Swaps in a minibinder against a Streptococcus TIR domain-containing protein

The target was a TIR domain-containing protein from Streptococcus, possibly a single domain of it.

Target sequence: MRLYLSKHQDRHQSLIETLDAYGIAYELVDFEQLKKEDVLEWMRLSPDCFAFLTPTCLIYKRRDNLPFSRFLDIIWDNRARSLRLPLIVDKGHVYPDVTLEDLRTFLPRELKAEKRQALKALLSV

Starting minibinder: SSLRERLLELFAEFGIDEDQAEEAYRIVKEEGSKSVSEAKEALMERFPDYSVEFISELLEIVSESQ

Backbone model:
């Protein structure tokens, strides 16, 4: 699992704490560590290759005769606003705009009801 | 095949030569035996100057072929 953070790292501390509480091994990728190759990987892994783009960025899909290479430049040059972050890549799947509620999909099934109840209380805050 | 026919139809819809559709088909067959992800990467590298709409539909066809 890799967790890609937005430039507002402090807003995502509860995601990190919840993943740690689940005992999930993950790699953290800060916004400043993001590479163009990471974005291209998301396109390859996603069934809708642009699912991770913000609505504002998706407007460019409608422009007549916009070359794909130019669209990539637009996405990358505007990556602070074009990408639905925070984003998880796990087991060949891309999960854009991850919320605390979304993290339940990663909860190991063997976790006890007690741990599940504690995590629900944390996520409700 | 259903994949080859879908590619030919897509390329025709965008006014692109059949030779390019055959090349896309060969890429999908060759790279797709490794993985769908590798086929998509090769297609994005081969056709970077075609429209965003074309690339989106091309990659969608490849995803559905699995």
């Amino acid at each position: 699992m890799r967790l890609y953070l937005s430039k507002h790292q402090d807003r995502h501390q509860s995601l990190i704490e919840t993943l740690d509480a689940y005992g999930i091994a993950y790699e953290l990728v800060d916004f400043e560590q993001l590479k163009k190759e990471d974005v291209l990987e998301w396109m390859r892994l996603s069934p809708d290759c642009f699912a991770f783009l913000t609505p504002t960025c998706l407007i460019y899909k409608r422009r007549d005769n916009l070359p794909f290479s130019r669209f990539l430049d637009i996405i990358w040059d505007n990556r602070a606003r074009s990408l639905r972050l925070p984003l998880i890549v796990d087991k060949g799947h891309v999960y854009p705009d991850v919320t605390l509620e979304d993290l339940r999909t990663f909860l190991p099934r063997e976790l006890k009801a007690e741990k599940r109840q504690a995590l629900k209380a944390l996520l409700s805050v | 095949s259903s994949l080859r026919e879908r590619l030919l139809e897509l390329f025709a819809e965008f006014g692109i030569d059949e030779d390019q559709a055959e090349e896309a088909y060969r890429i999908v067959k060759e790279e797709g035996s490794k993985s769908v992800s590798e086929a998509k990467e090769a297609l994005m590298e081969r056709f970077p100057d075609y429209s965003v709409e074309f690339i989106s539909e091309l990659l969608e066809i490849v995803s559905e072929s699995q």

Nothing was tested at the bench, so all structures and effects on binding described here are model predictions.

Trial 1 made the swap Y50→F in a binder loop and was inferior by the score to the starting design, which served as the first reference. Binder Y50 had formed a backbone-to-backbone hydrogen bond with target F68, whereas the variant could not be placed reliably on the target. Phenylalanine has the same backbone and lacks only the hydroxyl, so that contact did not explain the loss.

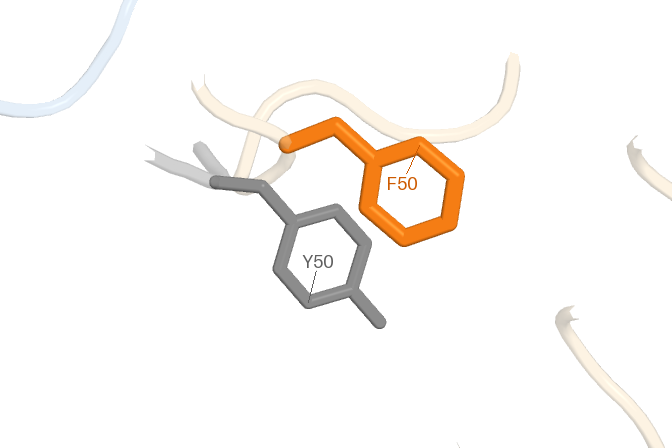
Y50→F laid onto the earlier design's pose, with the old side chain gray and the new one orange; target residues, blue in these close-ups, were too distant to be drawn. Throughout, dashed lines are the polar contacts of just the one model drawn; only those that persist from model to model count as bonds in the text.

Trial 2, S37→E + V52→Q, was also inferior by the score, and its placement was uncertain. In binder helix 3, S37 had hydrogen-bonded to target R44. In helix 4, V52 had nestled against target F50, K61, L66 and F71, with a backbone hydrogen bond to L66. A polar glutamine plausibly suited this largely hydrophobic site poorly, though neither swap was tested alone.

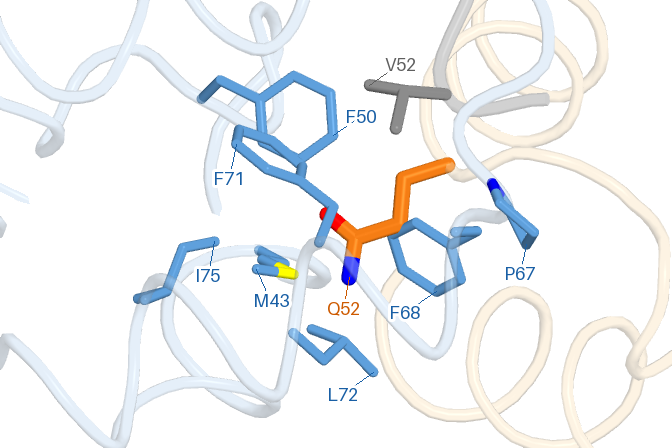
V52→Q laid onto the earlier design's pose, with target M43, F50, P67, F68, F71, L72 and I75.

Trial 3 combined S37→Y + P48→S and proved far superior by the score. Binder Y37 kept the hydrogen bond to target R44 and also lay against target E41, R44 and L45, covering surface that a serine was too small to reach. In the binder loop, S48 preserved the proline's backbone-to-backbone bonds with target F68 and S69, although a further bond to S69 was not seen here. The added packing was an appealing explanation, but the serine may have contributed too. This design became the reference.

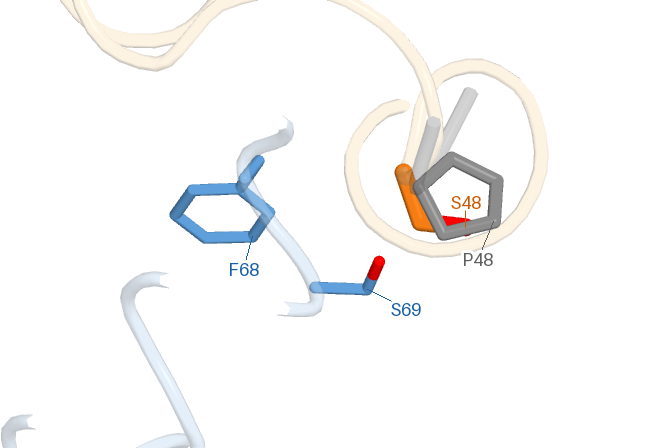
P48→S beside target F68 and S69.

In trial 4, E57→R left the design level with the reference by the score. Neither side chain made lasting contact with the target from this spot in binder helix 4, which probably explained why reversing the charge mattered so little. The swap was not kept.

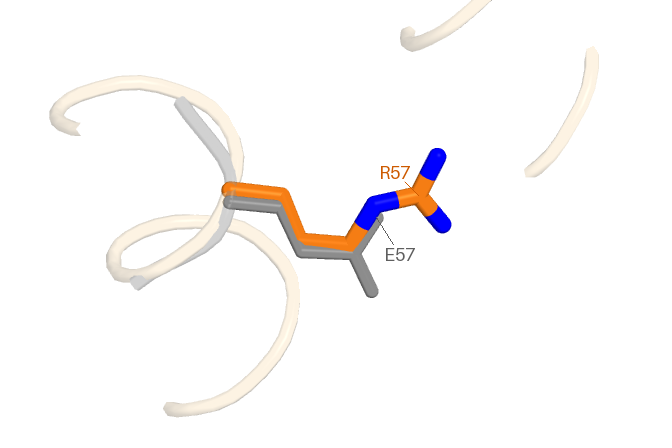
E57→R, with no target residue near enough to be drawn.

Trial 5 brought Y37→R + E41→K + I55→L, and by the score it was inferior. Binder R37 formed a salt bridge with target E41 and still packed against R44 and L45, but it put a positive charge close to target R44. Binder K41 still touched that arginine but lacked the salt bridge that the glutamate had made in the reference. In helix 4, L55 rested on target F68 as isoleucine had. Two new positive charges around an arginine were a likely cost, though the swaps were not separated.

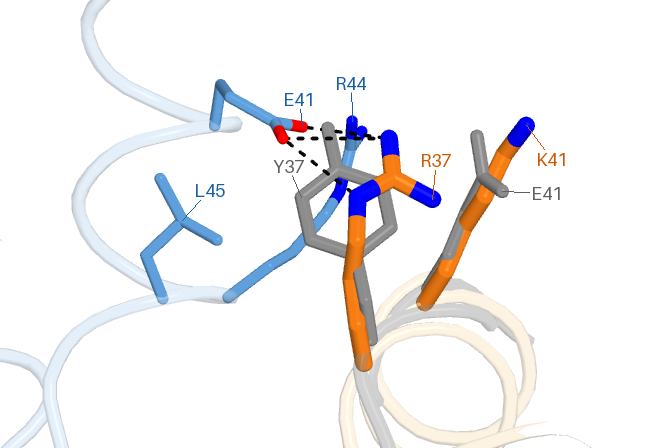
Y37→R + E41→K with target E41, R44 and L45.

Trial 6, K40→G + S48→K + D49→S, came out far inferior by the score, with no dependable pose. Binder K40, in helix 3, had lain along target R44 and hydrogen-bonded to the backbone of R44 and S46. Glycine removed that side chain and may also have loosened the helix. In the loop, S48 had bonded to the backbone of target F68 and S69, while D49 had only grazed P67 and S69. Losing the lysine was a plausible cause, but the loop swaps could have shared the blame.

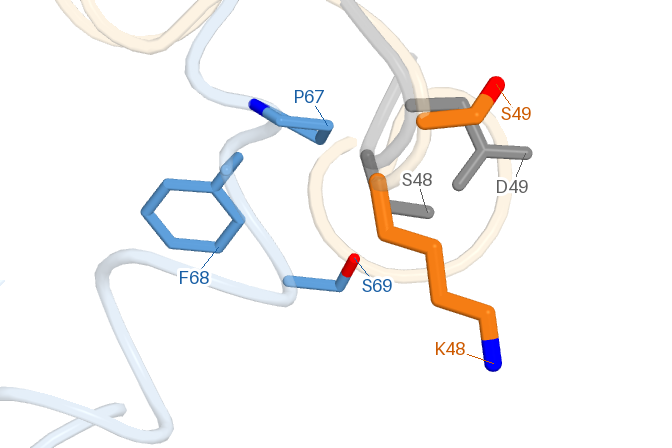
S48→K + D49→S near target P67, F68 and S69.

The swap in trial 7 was E53→G, which tied with the reference by the score. Binder E53, in helix 4, had no persistent contact with the target, and the glycine merely brushed target K61. The side chain seemed dispensable, but with nothing gained the glutamate stayed.

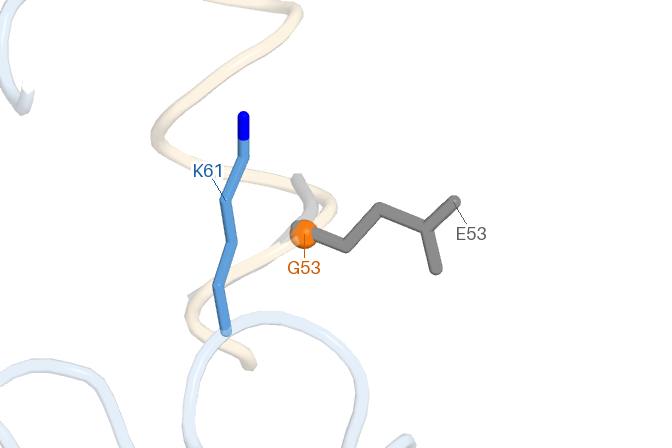
E53→G near target K61.

For trial 8 the swaps were E41→Y + E60→P + S63→R, and the result was far inferior by the score. Binder Y41 packed against target R44 without the glutamate's salt bridge, and binder Y37 lost its contact with target E41. In helix 4, R63 reached target P47, which serine had hardly touched. Position 60 made no regular contact before or after, but a proline lacks the backbone NH that a helix needs. A distorted helix, the missing charge pair, or both may have been responsible.

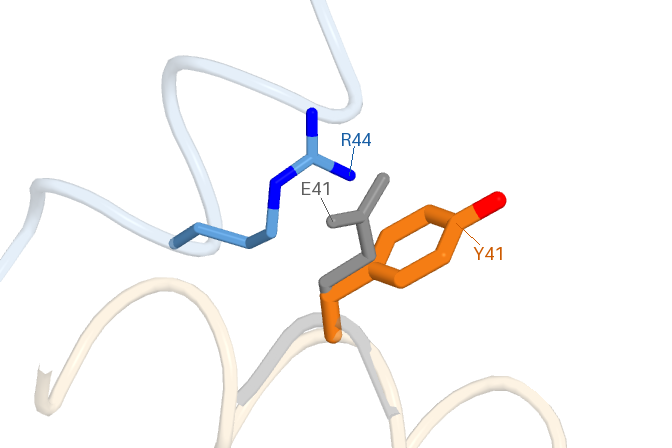
E41→Y against target R44.

Trial 9 paired K40→F + Y50→E and was far inferior by the score. No trustworthy pose emerged. Phenylalanine could not donate the lysine's hydrogen bonds to the target backbone, and glutamate replaced an aromatic ring with a charge in the binder loop that had bonded to target F68. Either might have unsettled the interface.

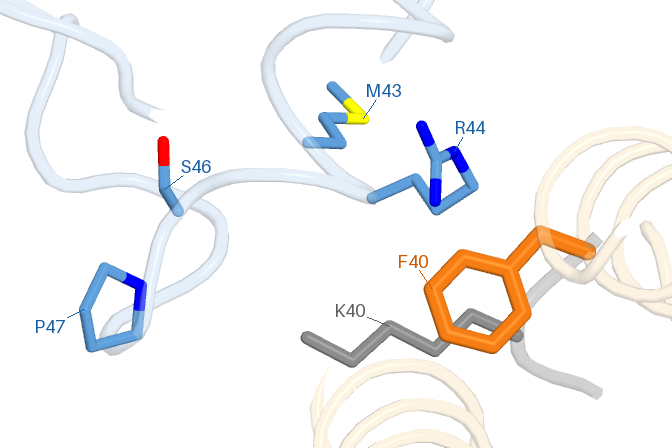
K40→F with target M43, R44, S46 and P47.

With S63→E alone, trial 10 was superior by the score. Near the end of binder helix 4, serine had only skimmed target P47, whereas glutamate packed against it. No salt bridge appeared, so the gain probably came from more carbon meeting the proline ring. Arginine had also reached P47 in trial 8, where the other swaps could have masked a benefit. E63 was carried into the new reference.

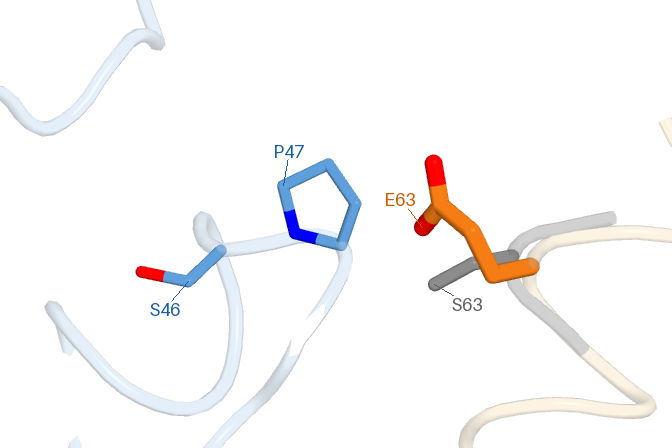
S63→E beside target S46 and P47.

Trial 11, M44→N + S51→K + I55→L, was far inferior by the score and gave no reliable placement. From binder helix 3, M44 had packed against target M43, R44 and F68. Binder I55 had also leaned on F68, while S51 in the loop had lightly touched target L66, P67 and F68. Leucine at 55 had been compatible with a pose in trial 5, so suspicion fell more on the short, polar asparagine facing a greasy patch, without clearing the lysine.

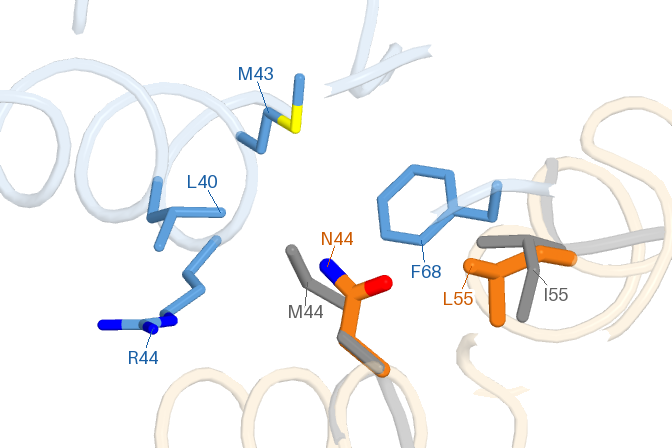
M44→N + I55→L laid onto the earlier design's pose, with target L40, M43, R44 and F68.

In trial 12, Y37→R + K40→R + Y50→A gave a design far inferior by the score. Binder R37 packed against target R44, L45 and G92 and bonded to the G92 backbone, but the tyrosine's contact with target E41 and its hydrogen bond to R44 were gone. Binder R40 bonded to the backbone of target M43 and S46, yet no longer lay along R44. Binder A50 retained the backbone bond to target F68, and binder E41 was no longer close to the like charge of target E37. The new bonds apparently did not make up for the losses around target R44 or for the missing ring at binder position 50.

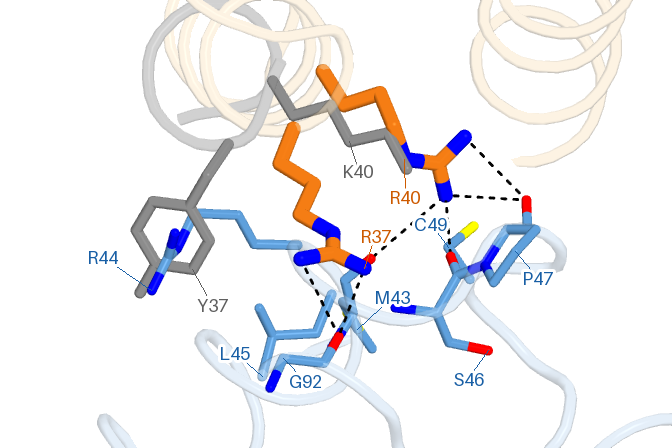
K40→R + Y37→R with target M43, R44, L45, S46, P47, C49 and G92.

Trial 13 tested K40→L by itself, and the score put it far inferior to the reference. Binder K40 had packed along target R44 and bonded to the S46 backbone, while the leucine variant could not be docked with confidence. Leucine offered hydrocarbon for packing but was shorter and had no donor at its tip. This suggested that the position needed both reach and a hydrogen bond, consistent with the glycine and phenylalanine variants. Arginine had both and had retained a pose, albeit in a much poorer design.

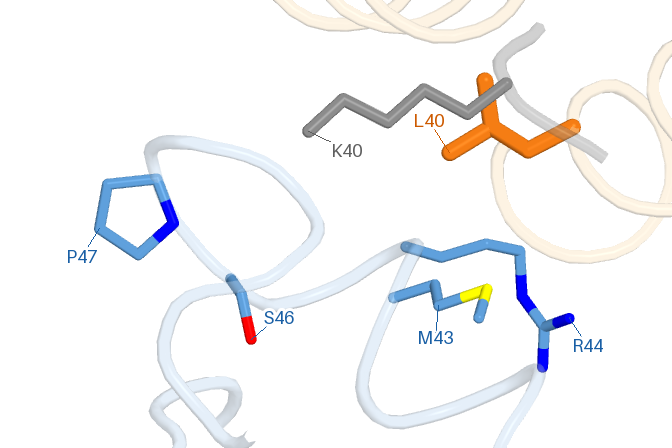
K40→L with target M43, R44, S46 and P47.

Trial 14, F14→H + I55→M + E57→R, was superior by the score. Binder M55 packed against target F68 as isoleucine had, and binder M44 lost its contact with target R44. Position 14 in binder helix 1 and position 57 in helix 4 had no stable target contact before or after. E57→R had been neutral alone, which pointed toward the other swaps, perhaps a flexible methionine fitting the ring better. The contacts did not settle it. All three swaps entered the reference.

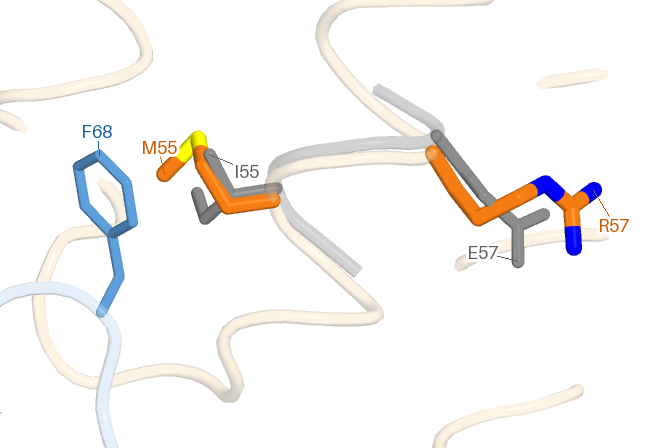
I55→M + E57→R with target F68.

In trial 15, E63→V was on a par with the reference by the score. Valine packed against target P47 just as glutamate had, and binder K40 gained a hydrogen bond to the backbone of target M43. This supported the idea that contact with the proline mattered more than a negative charge. The reference kept E63.

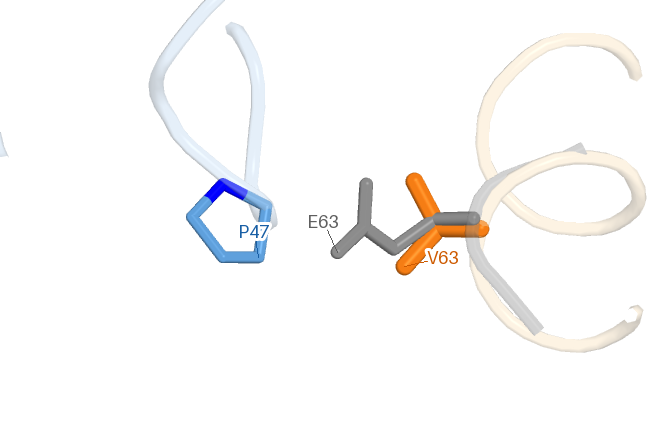
E63→V against target P47.

Trial 16 joined K40→L + M44→R and was far inferior by the score, with no convincing pose. It removed the binder lysine's hold on target R44 and S46, and put a charge where the binder methionine had met target M43 and F68. K40→L alone had already caused a large drop, so little could be concluded about the arginine.

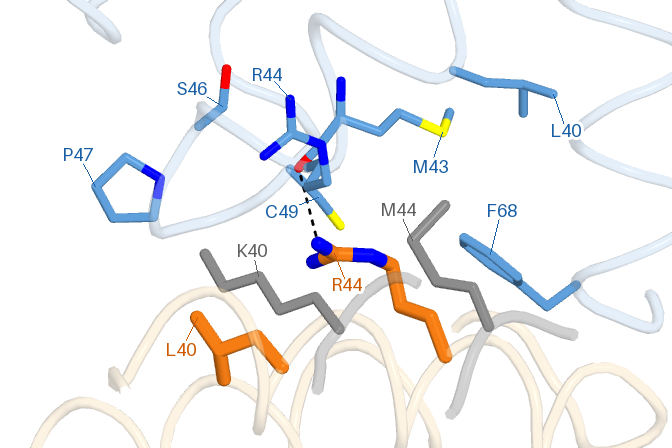
M44→R + K40→L with target L40, M43, R44, S46, P47, C49 and F68.

The best design overall was that of trial 14, carrying F14→H + S37→Y + P48→S + I55→M + E57→R + S63→E. It was far superior to the start by the score, and its interface was predicted with confidence.

Final minibinder: SSLRERLLELFAEHGIDEDQAEEAYRIVKEEGSKSVYEAKEALMERFSDYSVEFMSRLLEIVEESQ

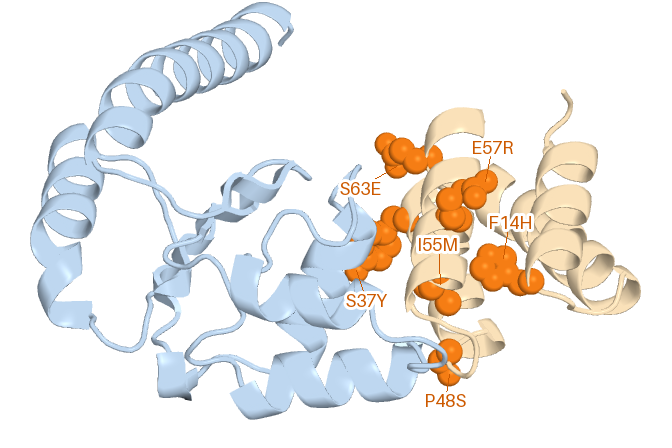
The whole final complex, with the target pale blue, the binder pale orange and the side chains that differ from the start as orange spheres.

Overall, the predictions favored a binder that surrounded target R44 from helix 3, with an aromatic hydrogen-bonding residue at 37, a lysine at 40 reaching the S46 backbone, and an acidic residue at 41 for the salt bridge. K40 had the most direct support, from a single swap. The binder loop paired its backbone with target F68 and S69 through S48 and Y50, and tyrosine was preferred at 50 for reasons the contacts did not reveal.

The rest of the modelled interface was largely hydrophobic. Binder M44 and M55 covered target F68, V52 sat among target F50, K61, L66 and F71, and L59 met target C49, although L59 was never varied. Position 63 favored a side chain able to pack on target P47, with glutamate and valine serving about equally, while 53 and 57 tolerated the swaps tried. The predictions argued against replacing K40 or Y50 and, on the weaker evidence of combined swaps, against extra positive charge near target R44, polar residues at binder 44 or 52, and proline within helix 4.